Substitutions in a nanobody against Micromonospora flavin reductase

The target was a flavin reductase from Micromonospora, or possibly one domain of it: MNGGTRPHPASPDDHLPVTADWICSTCGADWPCATKQSRLLEEYGHDRAALGVYLASCLAAASAELRRVPVDVLQQRFTGWLPRQRRPF

The starting binder was this nanobody, numbered sequentially along its chain: QVQLQESGGGLVQPGGSLRLSCAASGSISNIARMGWYRQTPGNQRELVATITSDGTIIYADSLKGRFTISRENAENTVYLQMNSLKPEDTAIYYCKYRIENDYYGFIDYWGQGTQVTVSS

All structures and outcomes here were predicted rather than measured, and real binding may differ.

The first mutant, R33S with Y104K and F106S, yielded a binder predicted to grip the target far less firmly than the starting design, our incumbent. In the binder's CDR1, Arg33 had formed a salt bridge with target Asp21, hydrogen-bonded to the backbone of Thr19 and rested against Ile23. In CDR3, Phe106 had leaned on target Asp21 and Leu66, while Tyr104 grazed Val73. The mutant could not be placed reliably, plausibly because two small serines could replace neither the charge nor the bulk.

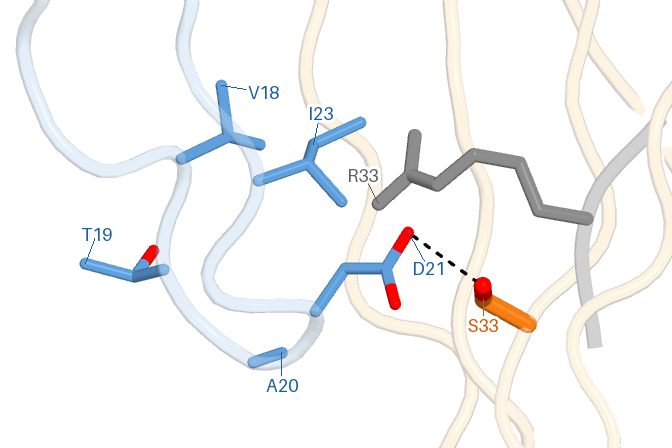
R33S is shown near target Thr19, Asp21 and Ile23, with the old side chain gray, the new one orange and target residues blue. Only one of the repeated predictions is pictured each time, with dashes for its possible hydrogen bonds; the text counts only contacts that most of the models share.

The R98A and Y103L mutant was expected to lose much of its affinity. Arg98, in the binder's CDR3, had paired with two target carboxylates, Asp21 and Asp30, whereas Tyr103 only brushed target Pro70 and Val73. No dependable pose emerged. I suspected the missing positive charge, though the substitutions were not tested separately.

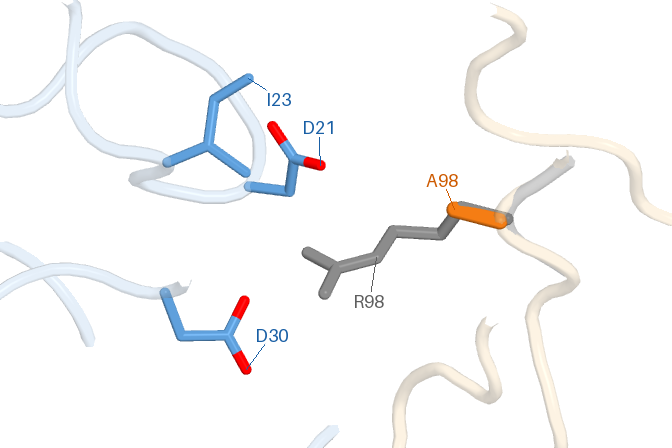
R98A is overlaid on the earlier pose beside target Asp21, Ile23 and Asp30.

My read on the prediction for R98Q with D102Y was probably a large loss in affinity. Glutamine kept binder position 98 polar but offered no charge to target Asp21 and Asp30, and tyrosine removed the CDR3 carboxylate that had paired with target Arg68. The model found no convincing arrangement.

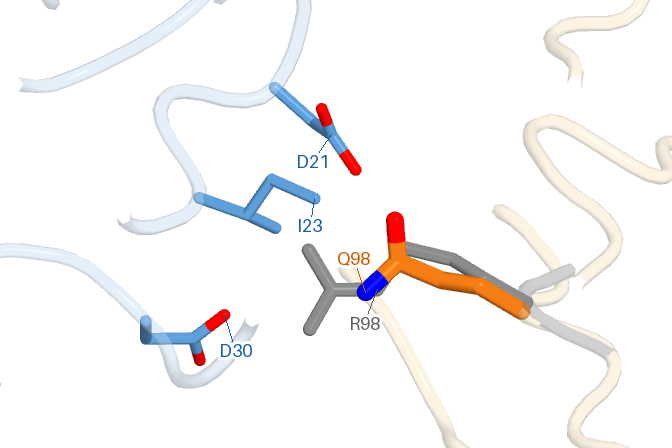
R98Q is overlaid on the earlier pose near target Asp21, Ile23 and Asp30.

Together, I58N, D102E and Y103R yielded a binder predicted to hold the target more firmly than the incumbent. In CDR2, Asn58 only skimmed target Val18, where isoleucine had packed. Binder Glu102 grazed target Pro70 instead of pairing with Arg68, and binder Arg103 kept tyrosine's light contacts.

Those changes hardly explained a gain, but the framework offered a possible reason. Its Leu47 traded packing against target Cys27 for a backbone-to-backbone hydrogen bond with Thr26, and its Lys96 replaced Tyr37 in bonding to the backbone of target Gly28. This mutant became the incumbent, and all three substitutions were carried forward.

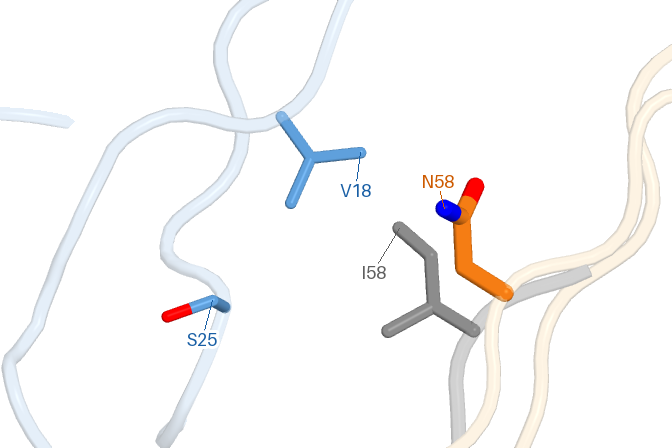
I58N is shown with target Val18 and Ser25.

The R33I and F106M mutant was predicted to lose affinity heavily. Isoleucine could not reproduce the polar bonds from binder Arg33 to target Thr19 and Asp21, and methionine replaced a ring that had lain against target Asp21, Leu66 and Val69. No reliable pose remained, so hydrophobic character alone seemed insufficient for this pair of positions.

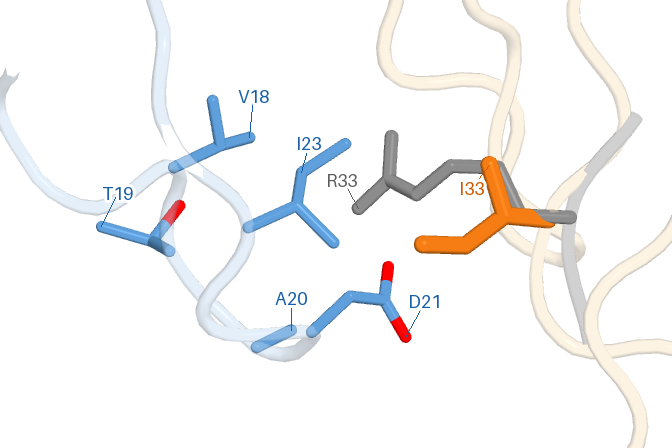
R33I is shown beside target Thr19, Asp21 and Ile23.

For E100D with Y104L, I read the model as indicating a probable steep drop in affinity. The shorter Asp100 in CDR3 kept the salt bridge to target Arg68, while Leu104 lost tyrosine's faint touch on target Val73. Binder Leu47 and Arg98 even gained packing, so the contacts did not account for so large a loss.

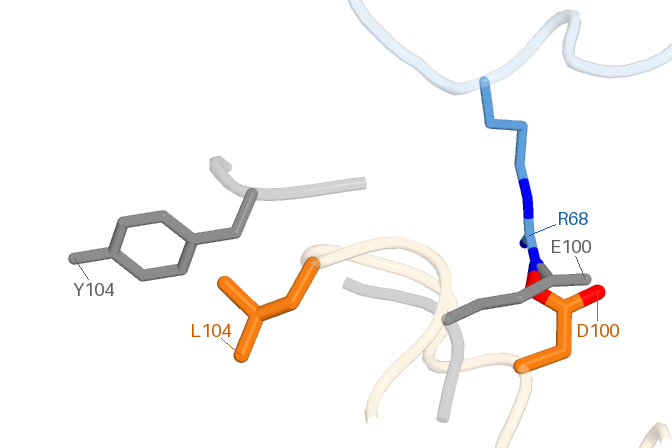
E100D and Y104L are shown with target Arg68.

R98Y with G105S gave a binder computed to grip far less firmly than the incumbent. Tyrosine could not form the salt bridges that binder Arg98 had made with target Asp21 and Asp30, and serine added a side chain where binder Gly105 had skimmed target Val69 and Pro70. The pose became uncertain. Arg98 had also sat near the like-charged target Arg77, but any relief from that repulsion apparently fell short.

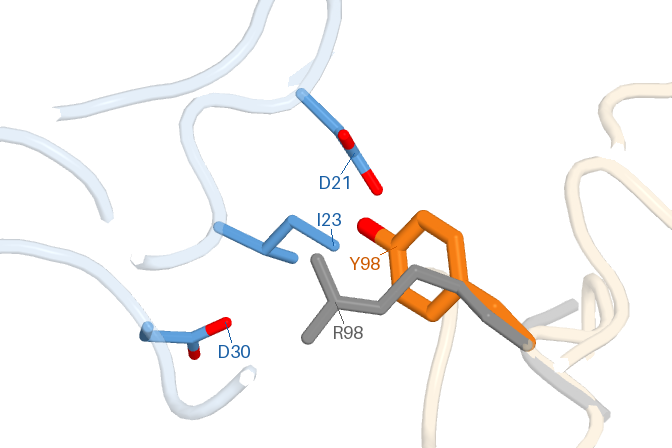
R98Y is laid onto the earlier pose with target Asp21, Ile23 and Asp30.

The R33T and F106M mutant was expected to give up a great deal of affinity. Threonine, although able to hydrogen-bond, lacked the reach and charge that binder Arg33 had brought to target Thr19 and Asp21. Again there was no trustworthy pose, and again the loss of the binder's Phe106 ring could have shared the blame.

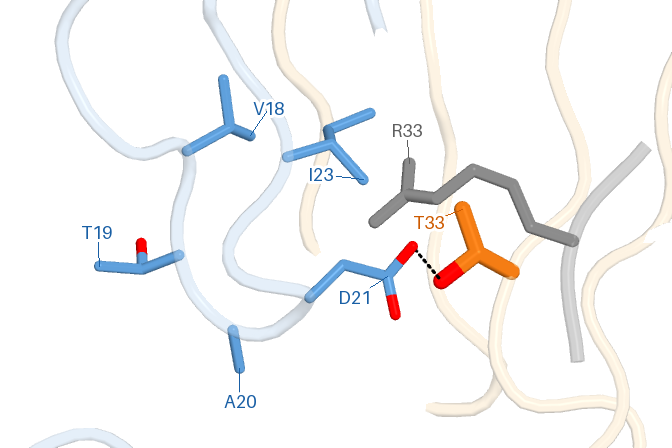
R33T is shown near target Thr19, Asp21 and Ile23.

My reading of D54R, N58I and E102D was a probable loss in predicted affinity. In CDR2, Asp54 had made no lasting contact, but Arg54 paired with target Asp21 and hydrogen-bonded to the backbone of Ala20. The restored binder Ile58 rested on target Ser25, and the restored Asp102 only brushed target Arg68 and Pro70. The pose shifted, with binder Arg33 leaving target Thr19 and Asp21 for Asp30. The new arginine may have competed for a partner that was already well served.

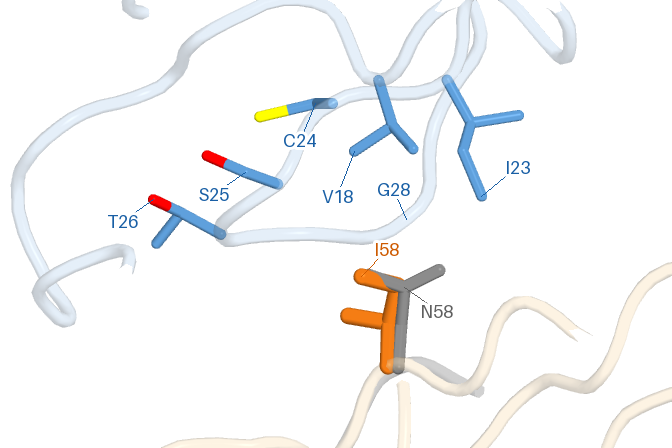
N58I is shown near target Val18, Ile23 and Ser25, with the old binder laid onto the new pose.

A32V with E100I yielded a binder predicted to grip more firmly than the incumbent. In CDR1, Val32 reached target Asp21, where alanine had made no stable contact. Binder Ile100 exchanged a salt bridge with target Arg68 for packing against it, plausibly along the arginine's hydrocarbon stem. Binder Arg98 regained its packing against target Asp21, and the framework returned to its original contacts with target Cys27 and Gly28. A closer fit may have helped, though neither substitution could be credited alone. Both were carried into the new incumbent.

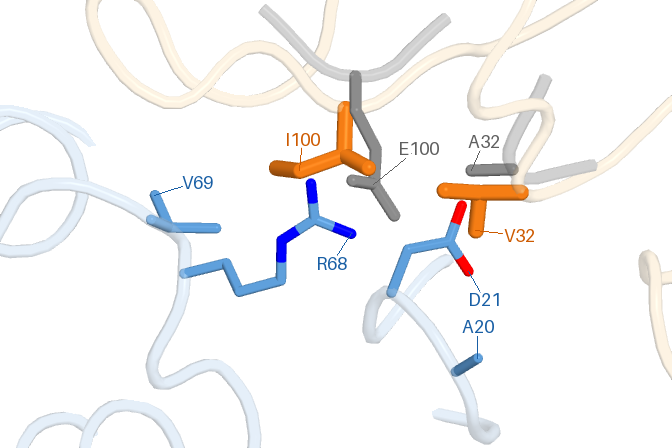
E100I and A32V are shown with target Ala20, Asp21, Arg68 and Val69.

The R103A and F106I mutant was computed to lose affinity sharply. Binder Ala103 gave up a slight contact with target Pro70. Binder Ile106 still met target Val69 but no longer Asp21 or Leu66, and binder Val32 also came off Asp21. The branched side chain seemed unable to span the ring's patch, and new packing of binder Glu102 against target Arg68 did not compensate.

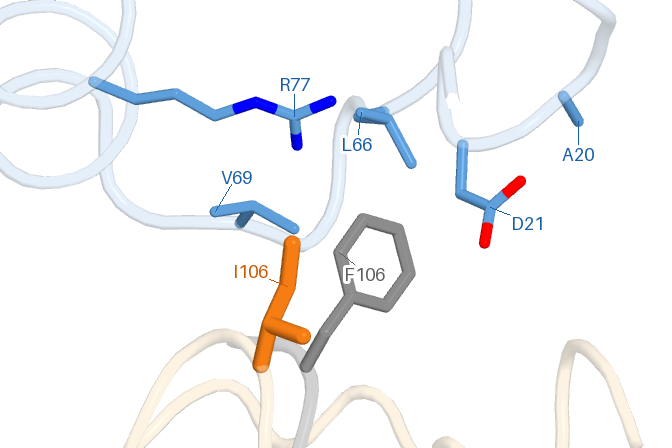
F106I is shown among target Asp21, Leu66, Val69 and Arg77.

I read the prediction for N101D, G105L and F106Y as probably a major loss in affinity. Binder Leu105 gained hydrophobic contact with target Pro70 and Val73, but binder Asp101 lost a light touch on target Arg68, and Tyr106 missed target Leu66. The binder's Arg98 and Ile100 also lost packing. Added bulk may have unsettled the rest of CDR3.

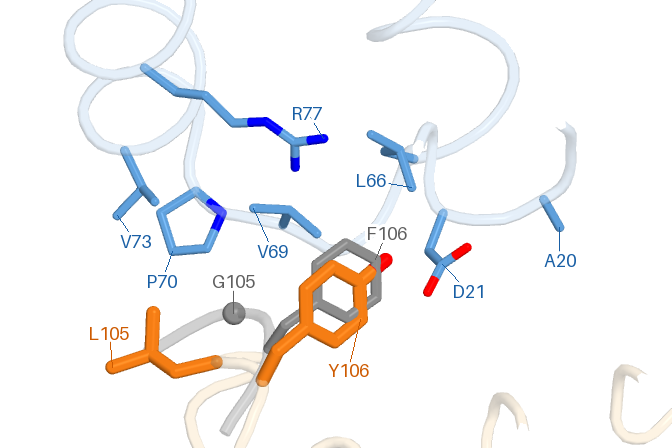
F106Y and G105L are shown with target Asp21, Leu66, Val69, Pro70 and Val73.

N30Q, I100W and F106Y produced a binder modelled as holding on far less firmly than the incumbent. In CDR1, Gln30 turned a faint contact with target Arg68 into a hydrogen bond. Binder Trp100 covered target Arg68 and Val69, and Tyr106 kept phenylalanine's partners. However, the pose moved, and binder Tyr37, Leu47 and Arg98 lost contacts while Leu47 and Asn58 found new ones. The local gains perhaps came at the expense of the overall fit.

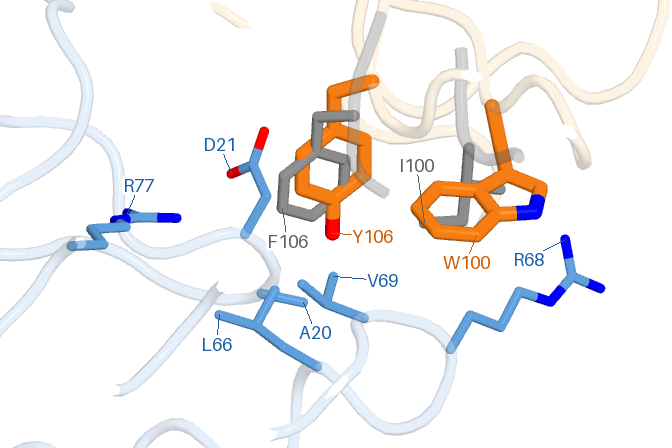
F106Y and I100W are shown with target Asp21, Leu66, Arg68 and Val69.

The R33Y and F106R mutant was predicted to shed much of its affinity. It removed the salt bridge from binder Arg33 to target Asp21 and put a charge where binder Phe106 had met the hydrophobic target Leu66 and Val69. No credible pose was found, suggesting that the arginine and aromatic roles could not simply be swapped.

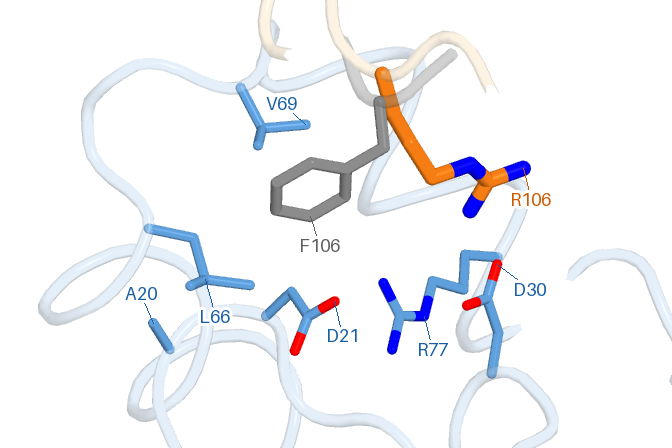
F106R is overlaid on the earlier pose near target Asp21, Leu66, Val69 and Arg77.

My read on T50A, Y104W and F106Y was probably a large fall in computed affinity. In CDR2, Ala50 lost a glancing contact with target Ile23. Binder Trp104 still only grazed target Val73, and binder Leu47 swapped packing against target Cys27 for a backbone hydrogen bond. Binder Tyr106 lost target Leu66. Its hydroxyl may have suited this site poorly, but tyrosine was never tried there alone.

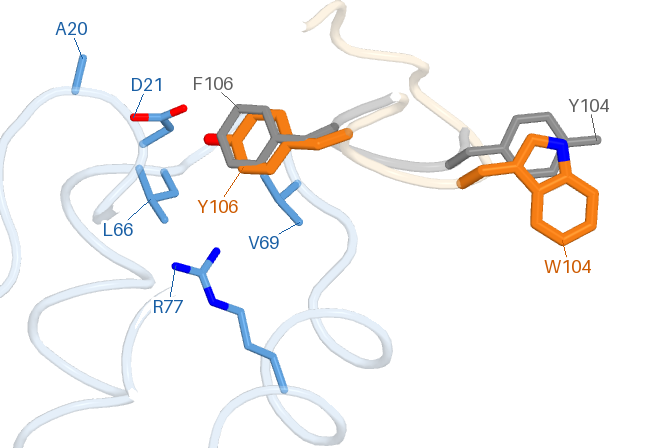
F106Y and Y104W are shown with target Asp21, Leu66 and Val69.

R98W with Y104N yielded a binder expected to grip far more weakly than the incumbent. Tryptophan offered bulk but no charge to target Asp21 and Asp30, and asparagine replaced the binder ring that had brushed target Val73. As with every other mutant lacking Arg98, the model could not settle on a pose.

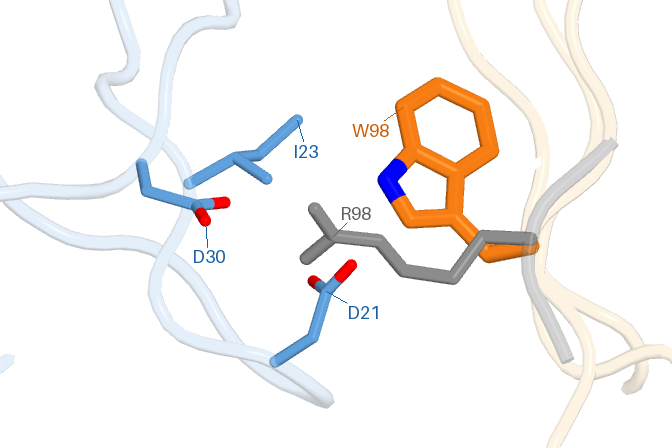
R98W is laid onto the earlier pose beside target Asp21, Ile23 and Asp30.

The best design overall carried A32V, I58N, E100I, D102E and Y103R. It was predicted to bind far better than the start, with moderate confidence in its modelled interface. Its sequence was: QVQLQESGGGLVQPGGSLRLSCAASGSISNIVRMGWYRQTPGNQRELVATITSDGTINYADSLKGRFTISRENAENTVYLQMNSLKPEDTAIYYCKYRIINERYGFIDYWGQGTQVTVSS

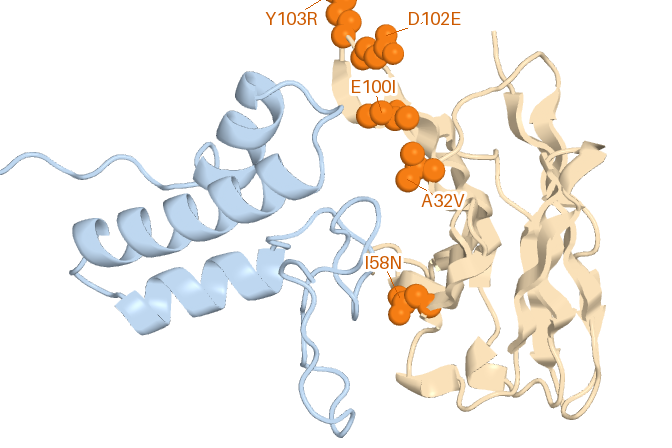
The whole final complex is shown with the target pale blue, the binder pale orange and side chains that differ from the start as orange spheres.

So what did this target want? The predictions favored arginines at binder positions 33 and 98, both facing target Asp21, with Arg98 also reaching Asp30. They favored phenylalanine at 106, spanning target Asp21, Leu66 and Val69. Every mutant that replaced one of these three fared far worse, although each carried other substitutions too.

Around that core, the favored binder had modest hydrophobic side chains, Val32 against target Asp21 and Ile100 against target Arg68. In the final model, binder Glu102 supplied a salt bridge to that same arginine, binder Asn58 hydrogen-bonded to the backbone of target Ser25, and framework Tyr37 and Leu47 held the target loop at Cys27 and Gly28. The predictions argued against neutral replacements for either central arginine and, more tentatively, against replacing binder Tyr104, crowding CDR3 with larger side chains, or adding contacts that pulled the binder out of its established pose.